The target is a DUF1905 domain-containing protein from an unclassified Modestobacter, possibly just one domain of it. The site is a patch of strands and neighbouring loops, and the binder is a 113-residue nanobody.

Target sequence: MTTTSQPVDAAFSCVIAKDGAFPTYLELPGSAEVLGTRRAVRVAGTLDGHPFAATLMPSGRGPHWLPLKKALCAQIGKSEAGAPVQVHLAERAG

Starting nanobody: DVQLVESGGGLVQPGGSLRLSCAASESIVRSDAMAWYRQGPGEQRELVAVIFINGATMYADSVKGRFTISRDNAKNMVYLLMSNLRPEDTAVYYCNRKNGGPWGQGTQVTVSS

This is the structural model for those sequences.
């Protein structure tokens, strides 16, 4: 099933998660309820005001994950575990 | 209660392969992201691999390209195929739901020449 991009106005206060050698990521608290789905969702918006687009990964009963690749960490100037990141979602597909 | 039973560990030479299995007592595998962790001697338990409910995977950089996480939702099983094993992979391996749940006893993997 394909869907077109839809506007959304959702904000999440996140912290960077890092577990040893595992790549960094954000958990978006309450995202399943806010987005109305536990499936993967393509989104666009900002991280600390910097534009991004990504697929939110479904963790099941928990919040969606946003993988933070090195380039994205560099863009927001943060990579340490526990660092706060403000996520704003402006668009979604799915 | 959810119970998780890890198996498939053993002694293997460097460069060898093993397939670990995780049997869940409930149908949680289809409904939760599942993960493998490991704990080496004197170390904290660390996340190794995650499989999300849509089938996407993420791996620790130290195992990427050598380990493969997979699952069989019908059998409530999660697997970790480990190849090109190194002494640094020696650890007790555990599976769990990424978002909580009890720990099983784990399965020992020892990579030794």
């Amino acid at each position: 099933m394909t869907t077109t991009s839809q506007p959304v106005d959702a904000a999440f206060s996140c912290v960077i998660a890092k577990d040893g050698a595992f790549p960094t990521y954000l958990e978006l608290p309450g995202s399943a309820e806010v987005l109305g789905t536990r499936r993967a969702v393509r989104v666009a918006g900002t991280l600390d005001g910097h534009p991004f687009a990504a697929t939110l990964m479904p963790s099941g009963r928990g919040p969606h994950w946003l993988p933070l690749k090195k380039a994205l960490c560099a863009q927001i100037g943060k990579s340490e575990a526990g660092a706060p990141v403000q996520v704003h979602l402006a668009e979604r597909a799915g | 209660d959810v119970q998780l039973v890890e198996s498939g560990g053993g002694l293997v030479q460097p460069g060898g392969s093993l397939r670990l299995s995780c049997a869940a007592s409930e149908s949680i595998v289809r409904s939760d992201a599942m993960a493998w962790y490991r704990q080496g001697p004197g170390e904290q338990r660390e996340l190794v691999a995650v499989i999300f409910i849509n089938g996407a995977t993420m791996y620790a950089d130290s195992v990427k390209g050598r380990f493969t996480i997979s699952r069989d939702n019908a059998k409530n099983m999660v697997y970790l195929l480990m190849s090109n094993l190194r002494p640094e992979d020696t650890a007790v391996y555990y599976c769990n739901r990424k978002n909580g749940g009890p720990w099983g006893q784990g399965t020992q993997v020892t990579v030794s020449s």

Numbering is sequential along each chain and follows no antibody scheme. All structures and binding outcomes here were computed, not measured.

At the start, the binder's CDR2 and nearby framework covered a hydrophobic surface made of target F22, P23, M57, P58, W65 and P67, while CDR1 lay along the target loop containing S59 and R61. Every replacement was made in the binder, on the best design so far (the current lead), and judged against it.

## Trial 1: D32Q/R97E

D32 in CDR1 made a salt bridge and a hydrogen bond with target R61, while R97 in CDR3 held a like charge near that arginine. The predicted effect of the pair on binding was strongly unfavorable. No reliable pose emerged. Losing the salt bridge may have hurt, but the two replacements cannot be separated.

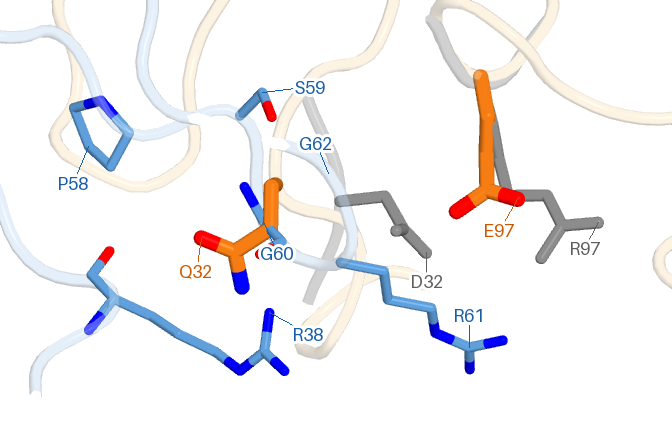
D32Q/R97E overlaid on the earlier pose near target S59, G60 and R61, with old side chains gray, new ones orange and target residues blue. These views use one predicted model apiece and draw its polar contacts as dashes; some don't hold up in repeat predictions, and the text doesn't count them.

## Trial 2: F52D/N54F

In CDR2, F52 rested against target M57, P58 and W65, and N54 against P58. With F52D/N54F, the binder may well bind far less avidly, according to the prediction. It could not be placed confidently, plausibly because burying a carboxylate against hydrophobic residues is costly, though F54 may share the blame.

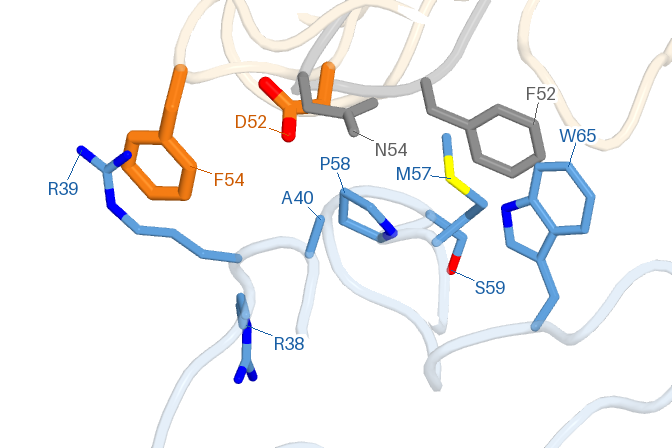
F52D/N54F beside target M57, P58 and W65.

## Trial 3: S31Y/K98R

S31 in CDR1 only grazed target G60 and R61, and K98 in CDR3 leaned on target W65. Introducing S31Y/K98R sharply decreased predicted affinity. Both new side chains are larger, so crowding is possible, but there was no trustworthy pose to check.

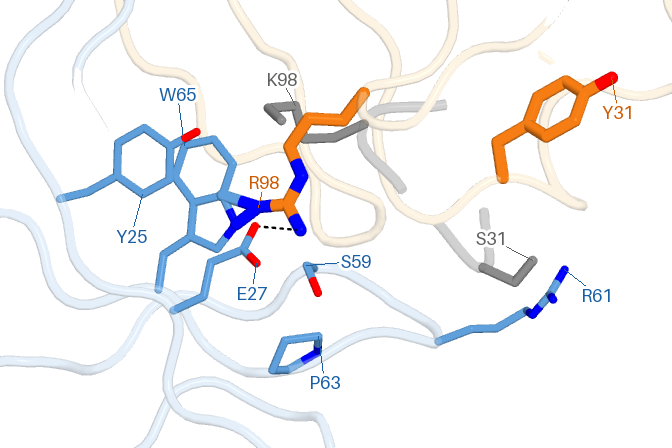
S31Y/K98R with target Y25, E27, R61 and W65.

## Trial 4: A33L

A33 in CDR1 touched target S59, and their backbones shared a hydrogen bond. The binder with A33L was predicted to outbind the current lead and took its place. Leucine kept both interactions and also reached target W65, probably filling space that alanine left empty. Elsewhere, binder K98 gained a hydrogen bond to target Y25, and binder N99 lost one to target S59.

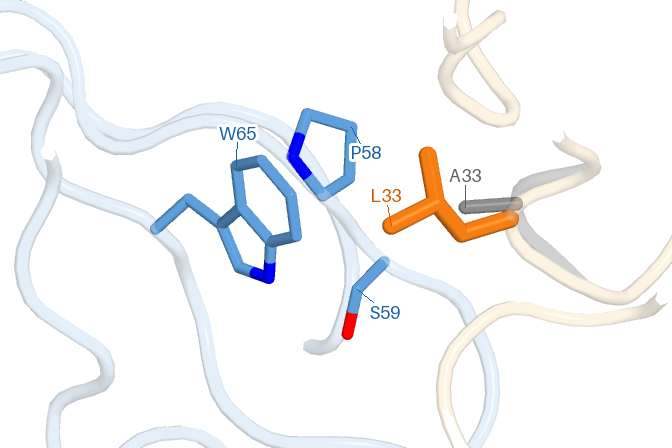
A33L beside target P58, S59 and W65.

## Trial 5: F52Y

The ring of F52 sat against target M57, P58 and W65. F52Y was a large loss for predicted binding, and left the pose uncertain. Tyrosine adds only a hydroxyl, which suggests that this spot lacks either the room or a hydrogen-bonding partner for it.

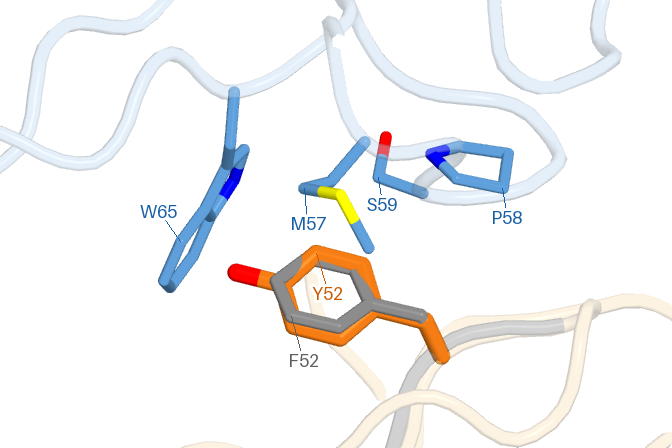
F52Y overlaid on the earlier pose, with target M57, P58 and W65.

## Trial 6: K98Y

In the current lead, K98 formed a salt bridge with target D19, hydrogen-bonded to target Y25 and touched target W65. The K98Y variant was predicted to bind much worse. No dependable complex resulted. A rigid, neutral ring presumably could not stand in for lysine's flexible chain and charged tip.

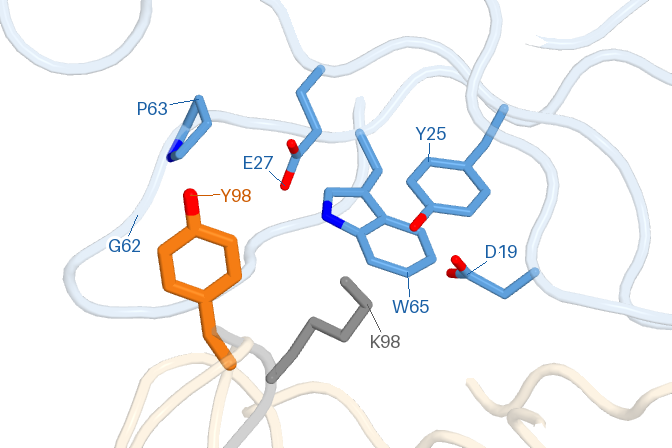
K98Y overlaid on the earlier pose, with target D19, Y25 and W65.

## Trial 7: Y59E/R97Y

Y59 in CDR2 brushed target F22 and P23, and R97 remained near target R61. The computed call on this pair was strongly unfavorable, with no settled pose. The sparse contacts of the old residues do not explain so large a drop.

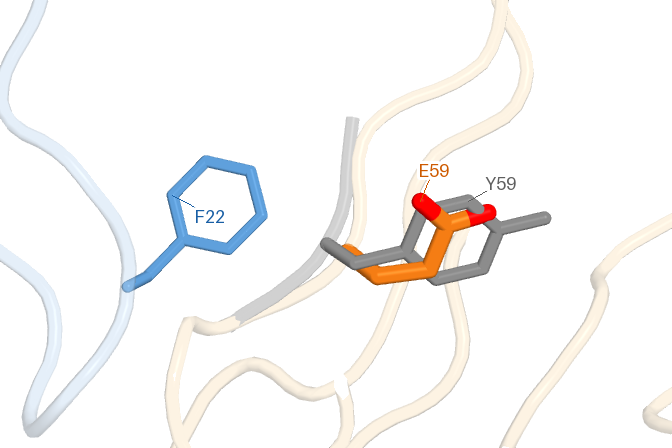
Y59E overlaid on the earlier pose, with target F22.

## Trial 8: I53T

I53 in CDR2 made a backbone hydrogen bond with target P58 and lay against target P58 and G60. With I53T, the binder was expected to bind more avidly, and this became the current lead. Threonine kept the backbone bond and traded the packing for another hydrogen bond to the backbone of P58. A small polar side chain seems to suit this loop edge.

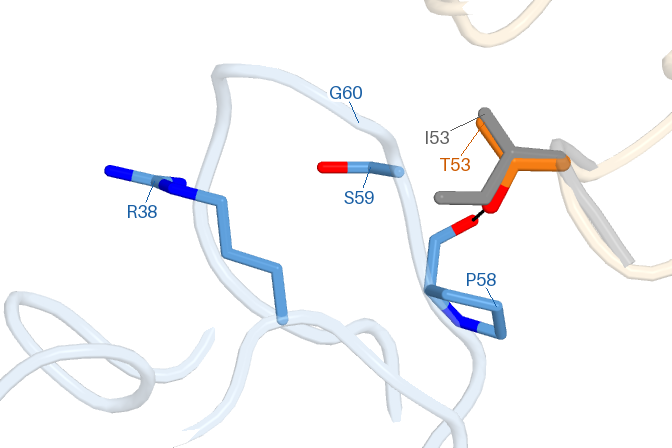
I53T beside target P58, S59 and G60.

## Trial 9: L33N

L33 contacted target S59 and W65 and held the backbone bond to S59. Introducing L33N greatly decreased modelled affinity. Asparagine bonded to the backbone of target P58 instead, and binder T53 lost its bonds there, although binder D32 gained contacts with target R61. The amide probably competed with T53 while giving up the hydrophobic contact with W65.

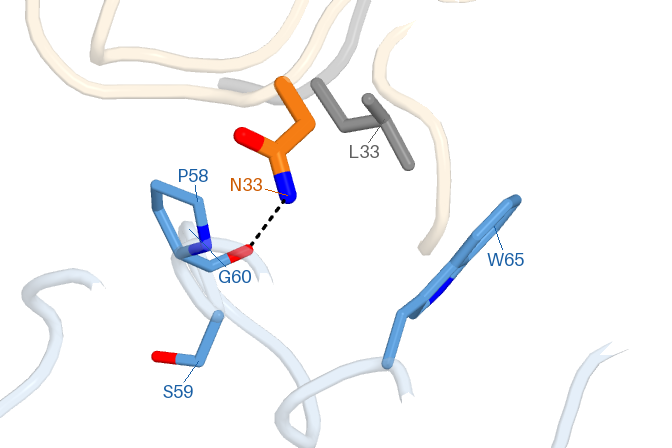
L33N with target P58, S59 and W65.

## Trial 10: L33M/N99Y

L33 lay against target S59 and W65, whereas N99 in CDR3 scarcely reached target E27. The binder with L33M/N99Y was predicted to outbind the current lead, and both replacements were carried forward. M33 preserved leucine's contacts. Y99 hydrogen-bonded to target E27 and W65 and nestled against them and target S59, G62 and P63. That wider footprint is a plausible reason, though tyrosine was not tested alone.

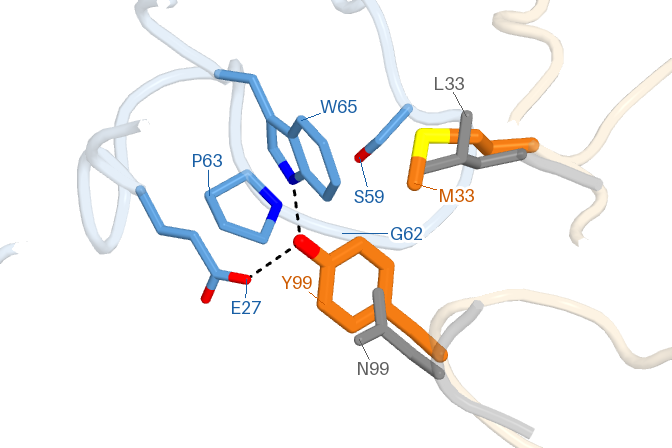
L33M/N99Y with target E27, S59, G62, P63 and W65.

## Trial 11: F52T/R97K

F52 covered target M57, P58 and W65, and R97 sat near target R61. F52T/R97K was a heavy loss for computed binding. T52 still touched M57 and P58 but missed W65, and K97 made no lasting contact. Binder M58 picked up target M57, but binder T53 lost its backbone-to-backbone bond and binder A60 left target A21. The binder may have shifted on the site.

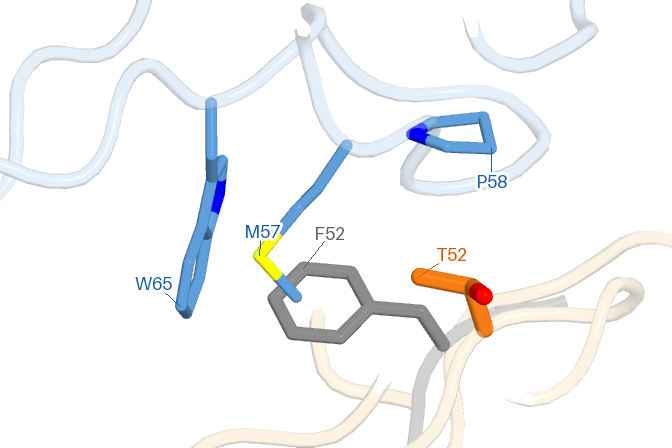
F52T beside target M57, P58 and W65.

## Trial 12: M33P/Y99N

M33 held the backbone bond to target S59, and Y99 bonded to target E27 and W65. The M33P/Y99N variant was predicted to bind far worse and had no convincing pose. Proline lacks a backbone NH and asparagine lacks tyrosine's reach, so either could have contributed.

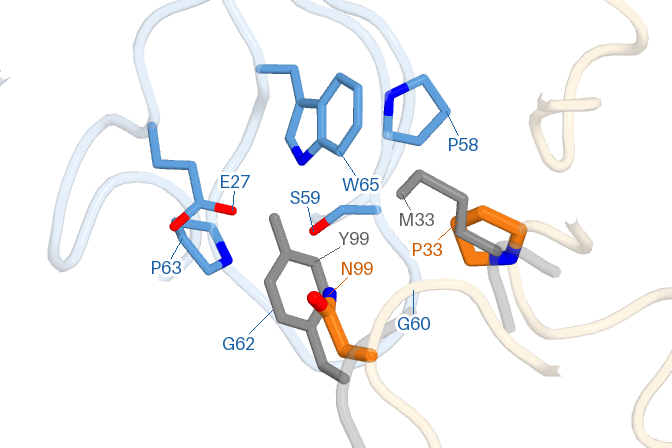
M33P/Y99N with target E27, S59, P63 and W65.

## Trial 13: N54G

N54 touched only target P58. When N54G was evaluated, the prediction was strongly unfavorable, and the binder's placement was unresolved. One small contact hardly explains this; glycine may also have loosened CDR2 next to F52 and T53.

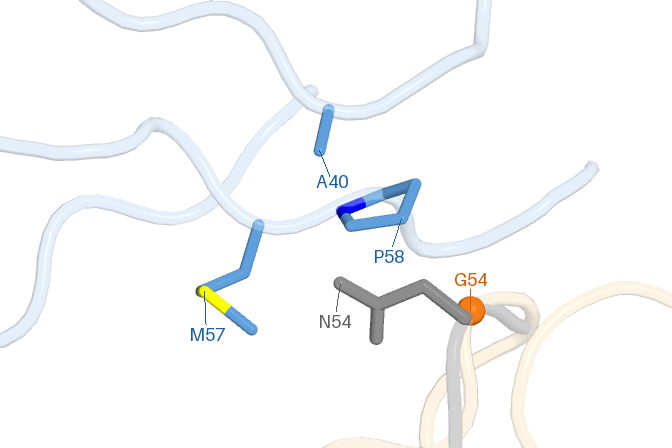
N54G overlaid on the earlier pose, with target A40, M57 and P58.

## Trial 14: F52R/M58L

F52 met target M57, P58 and W65, while binder M58, also in CDR2, spanned target F22, P23, W65 and P67. With F52R/M58L, the binder was expected to bind far less avidly. No reliable structure was obtained. A charge in the hydrophobic patch is a likely problem, and branched leucine may also fit less well than methionine.

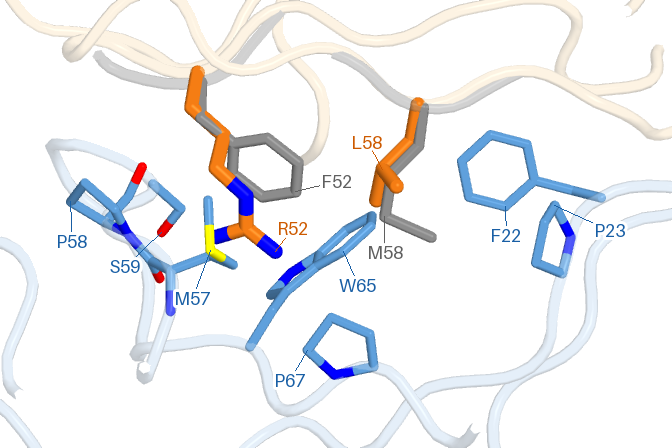
F52R/M58L overlaid on the earlier pose, with target F22, M57, P58 and W65.

## Trial 15: K98P

At this stage, K98 simply rested on target W65. Introducing K98P cut predicted affinity severely and left no clear pose. Proline could both remove that contact and bend CDR3 right beside Y99.

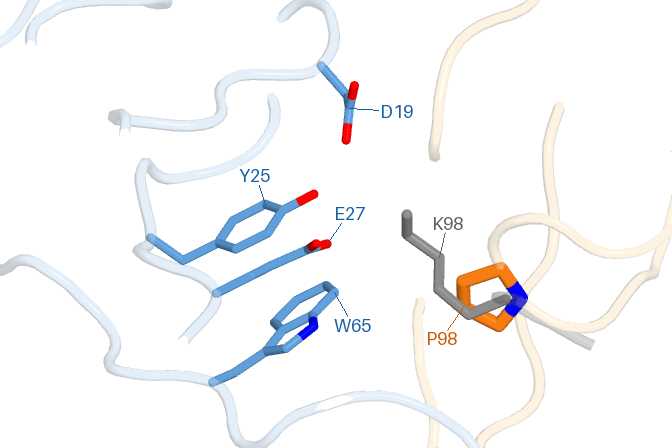
K98P overlaid on the earlier pose, with target D19, Y25 and W65.

## Trial 16: M33G/Y99Q

M33 and Y99 both pressed on target S59 and W65, with Y99 also reaching target E27, G62 and P63. The binder with M33G/Y99Q was predicted to underperform the current lead by a wide margin. G33 kept only the backbone bond, and Q99 found no steady partner. New hydrogen bonds from binder D32 to target R61 and binder L47 to target D19 apparently could not offset the lost side-chain contacts.

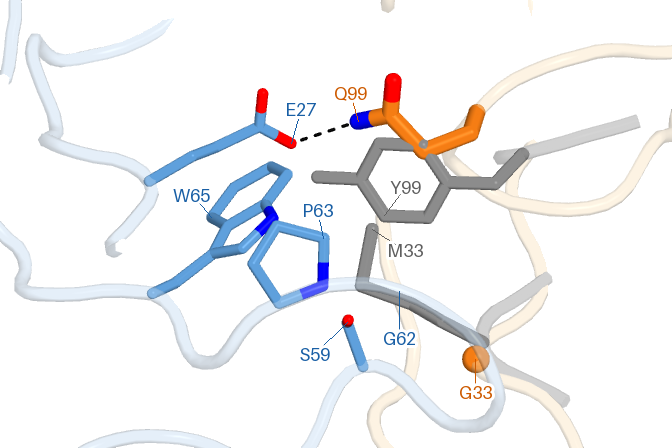
M33G/Y99Q with target E27, S59, P63 and W65.

## Trial 17: R97I

The only notable feature of R97 at the interface was its positive charge near target R61. R97I was a large loss for predicted binding, with no credible pose. The contacts do not explain this, since removing a repulsion ought to help. Arginine may instead support the nanobody's own CDR3 conformation.

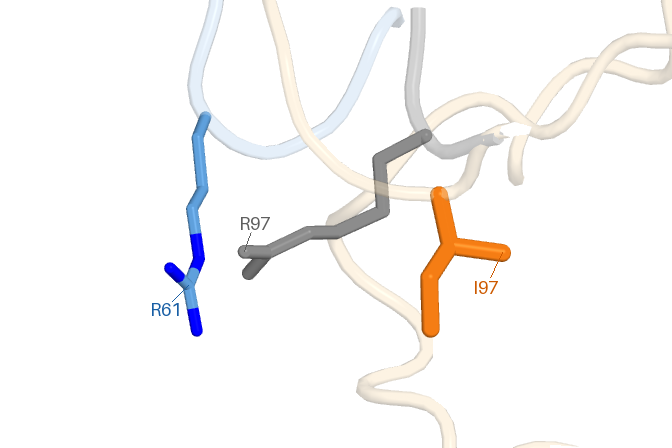
R97I overlaid on the earlier pose, with target R61.

## Trial 18: D32W/M33L

D32 formed a salt bridge with target R61, and M33 contacted target S59 and W65. The D32W/M33L variant was predicted to bind better and became the current lead. W32 lay against R61, L33 kept methionine's contacts, and binder R97 was no longer close to R61. An indole can pair well with arginine through a cation–π interaction, which may have helped, but neither replacement was isolated.

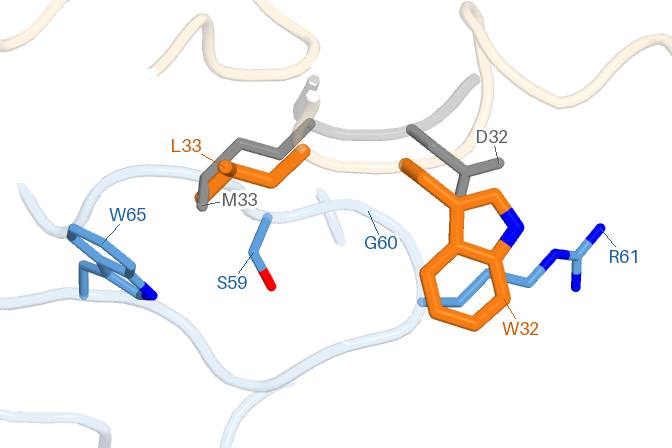
D32W/M33L with target S59, G60, R61 and W65.

## Trial 19: L33M/Y99W

L33 touched target S59 and W65, and Y99 hydrogen-bonded to target E27 and W65. The computed call on L33M/Y99W was unfavorable, so the current lead stayed. M33 made the same contacts as leucine. W99 packed broadly and kept the bond to E27 but lost the one to W65. That loss may have mattered, despite new contacts from binder S31 to target R61 and binder K98 to target Y25, though methionine cannot be ruled out.

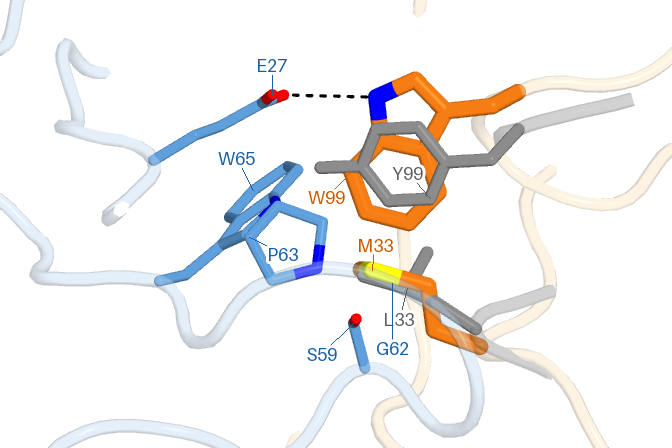
L33M/Y99W with target E27, S59, G62, P63 and W65.

## The final design

The best design came from trial 18 and carried D32W/A33L/I53T/N99Y relative to the start. It was predicted to bind far better than the starting nanobody, with a confidently modelled interface.

Final sequence: DVQLVESGGGLVQPGGSLRLSCAASESIVRSWLMAWYRQGPGEQRELVAVIFTNGATMYADSVKGRFTISRDNAKNMVYLLMSNLRPEDTAVYYCNRKYGGPWGQGTQVTVSS

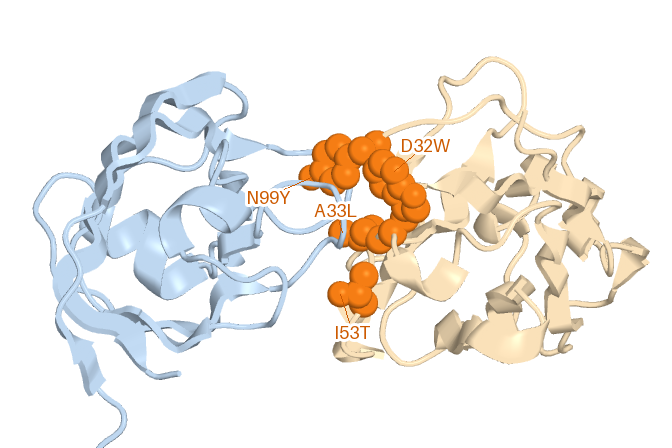
The whole final complex, with the target pale blue, the binder pale orange and the side chains that differ from the start as orange spheres.

## What this target wants

The predictions favor hydrophobic cover over target W65 and its neighbours: phenylalanine at binder position 52 and leucine or methionine at 33. Binder L47, V50, M58 and A60 extend that cover to target F22, though none was tested alone.

Along the target loop from P58 to R61, they favor backbone hydrogen bonds from binder positions 31, 33 and 53, with threonine at 53 adding a further bond. Tryptophan at 32 against target R61 and tyrosine at 99 bridging target E27 and W65 also look good, although each arrived with a second replacement.

They argue against polar or very small residues at binder position 33, any of the tested substitutes for F52 (even tyrosine), glycine at 54, and proline or tyrosine in place of K98. Binder R97 is also best kept: its charge looked like a liability, yet every variant that replaced it was predicted to bind far worse.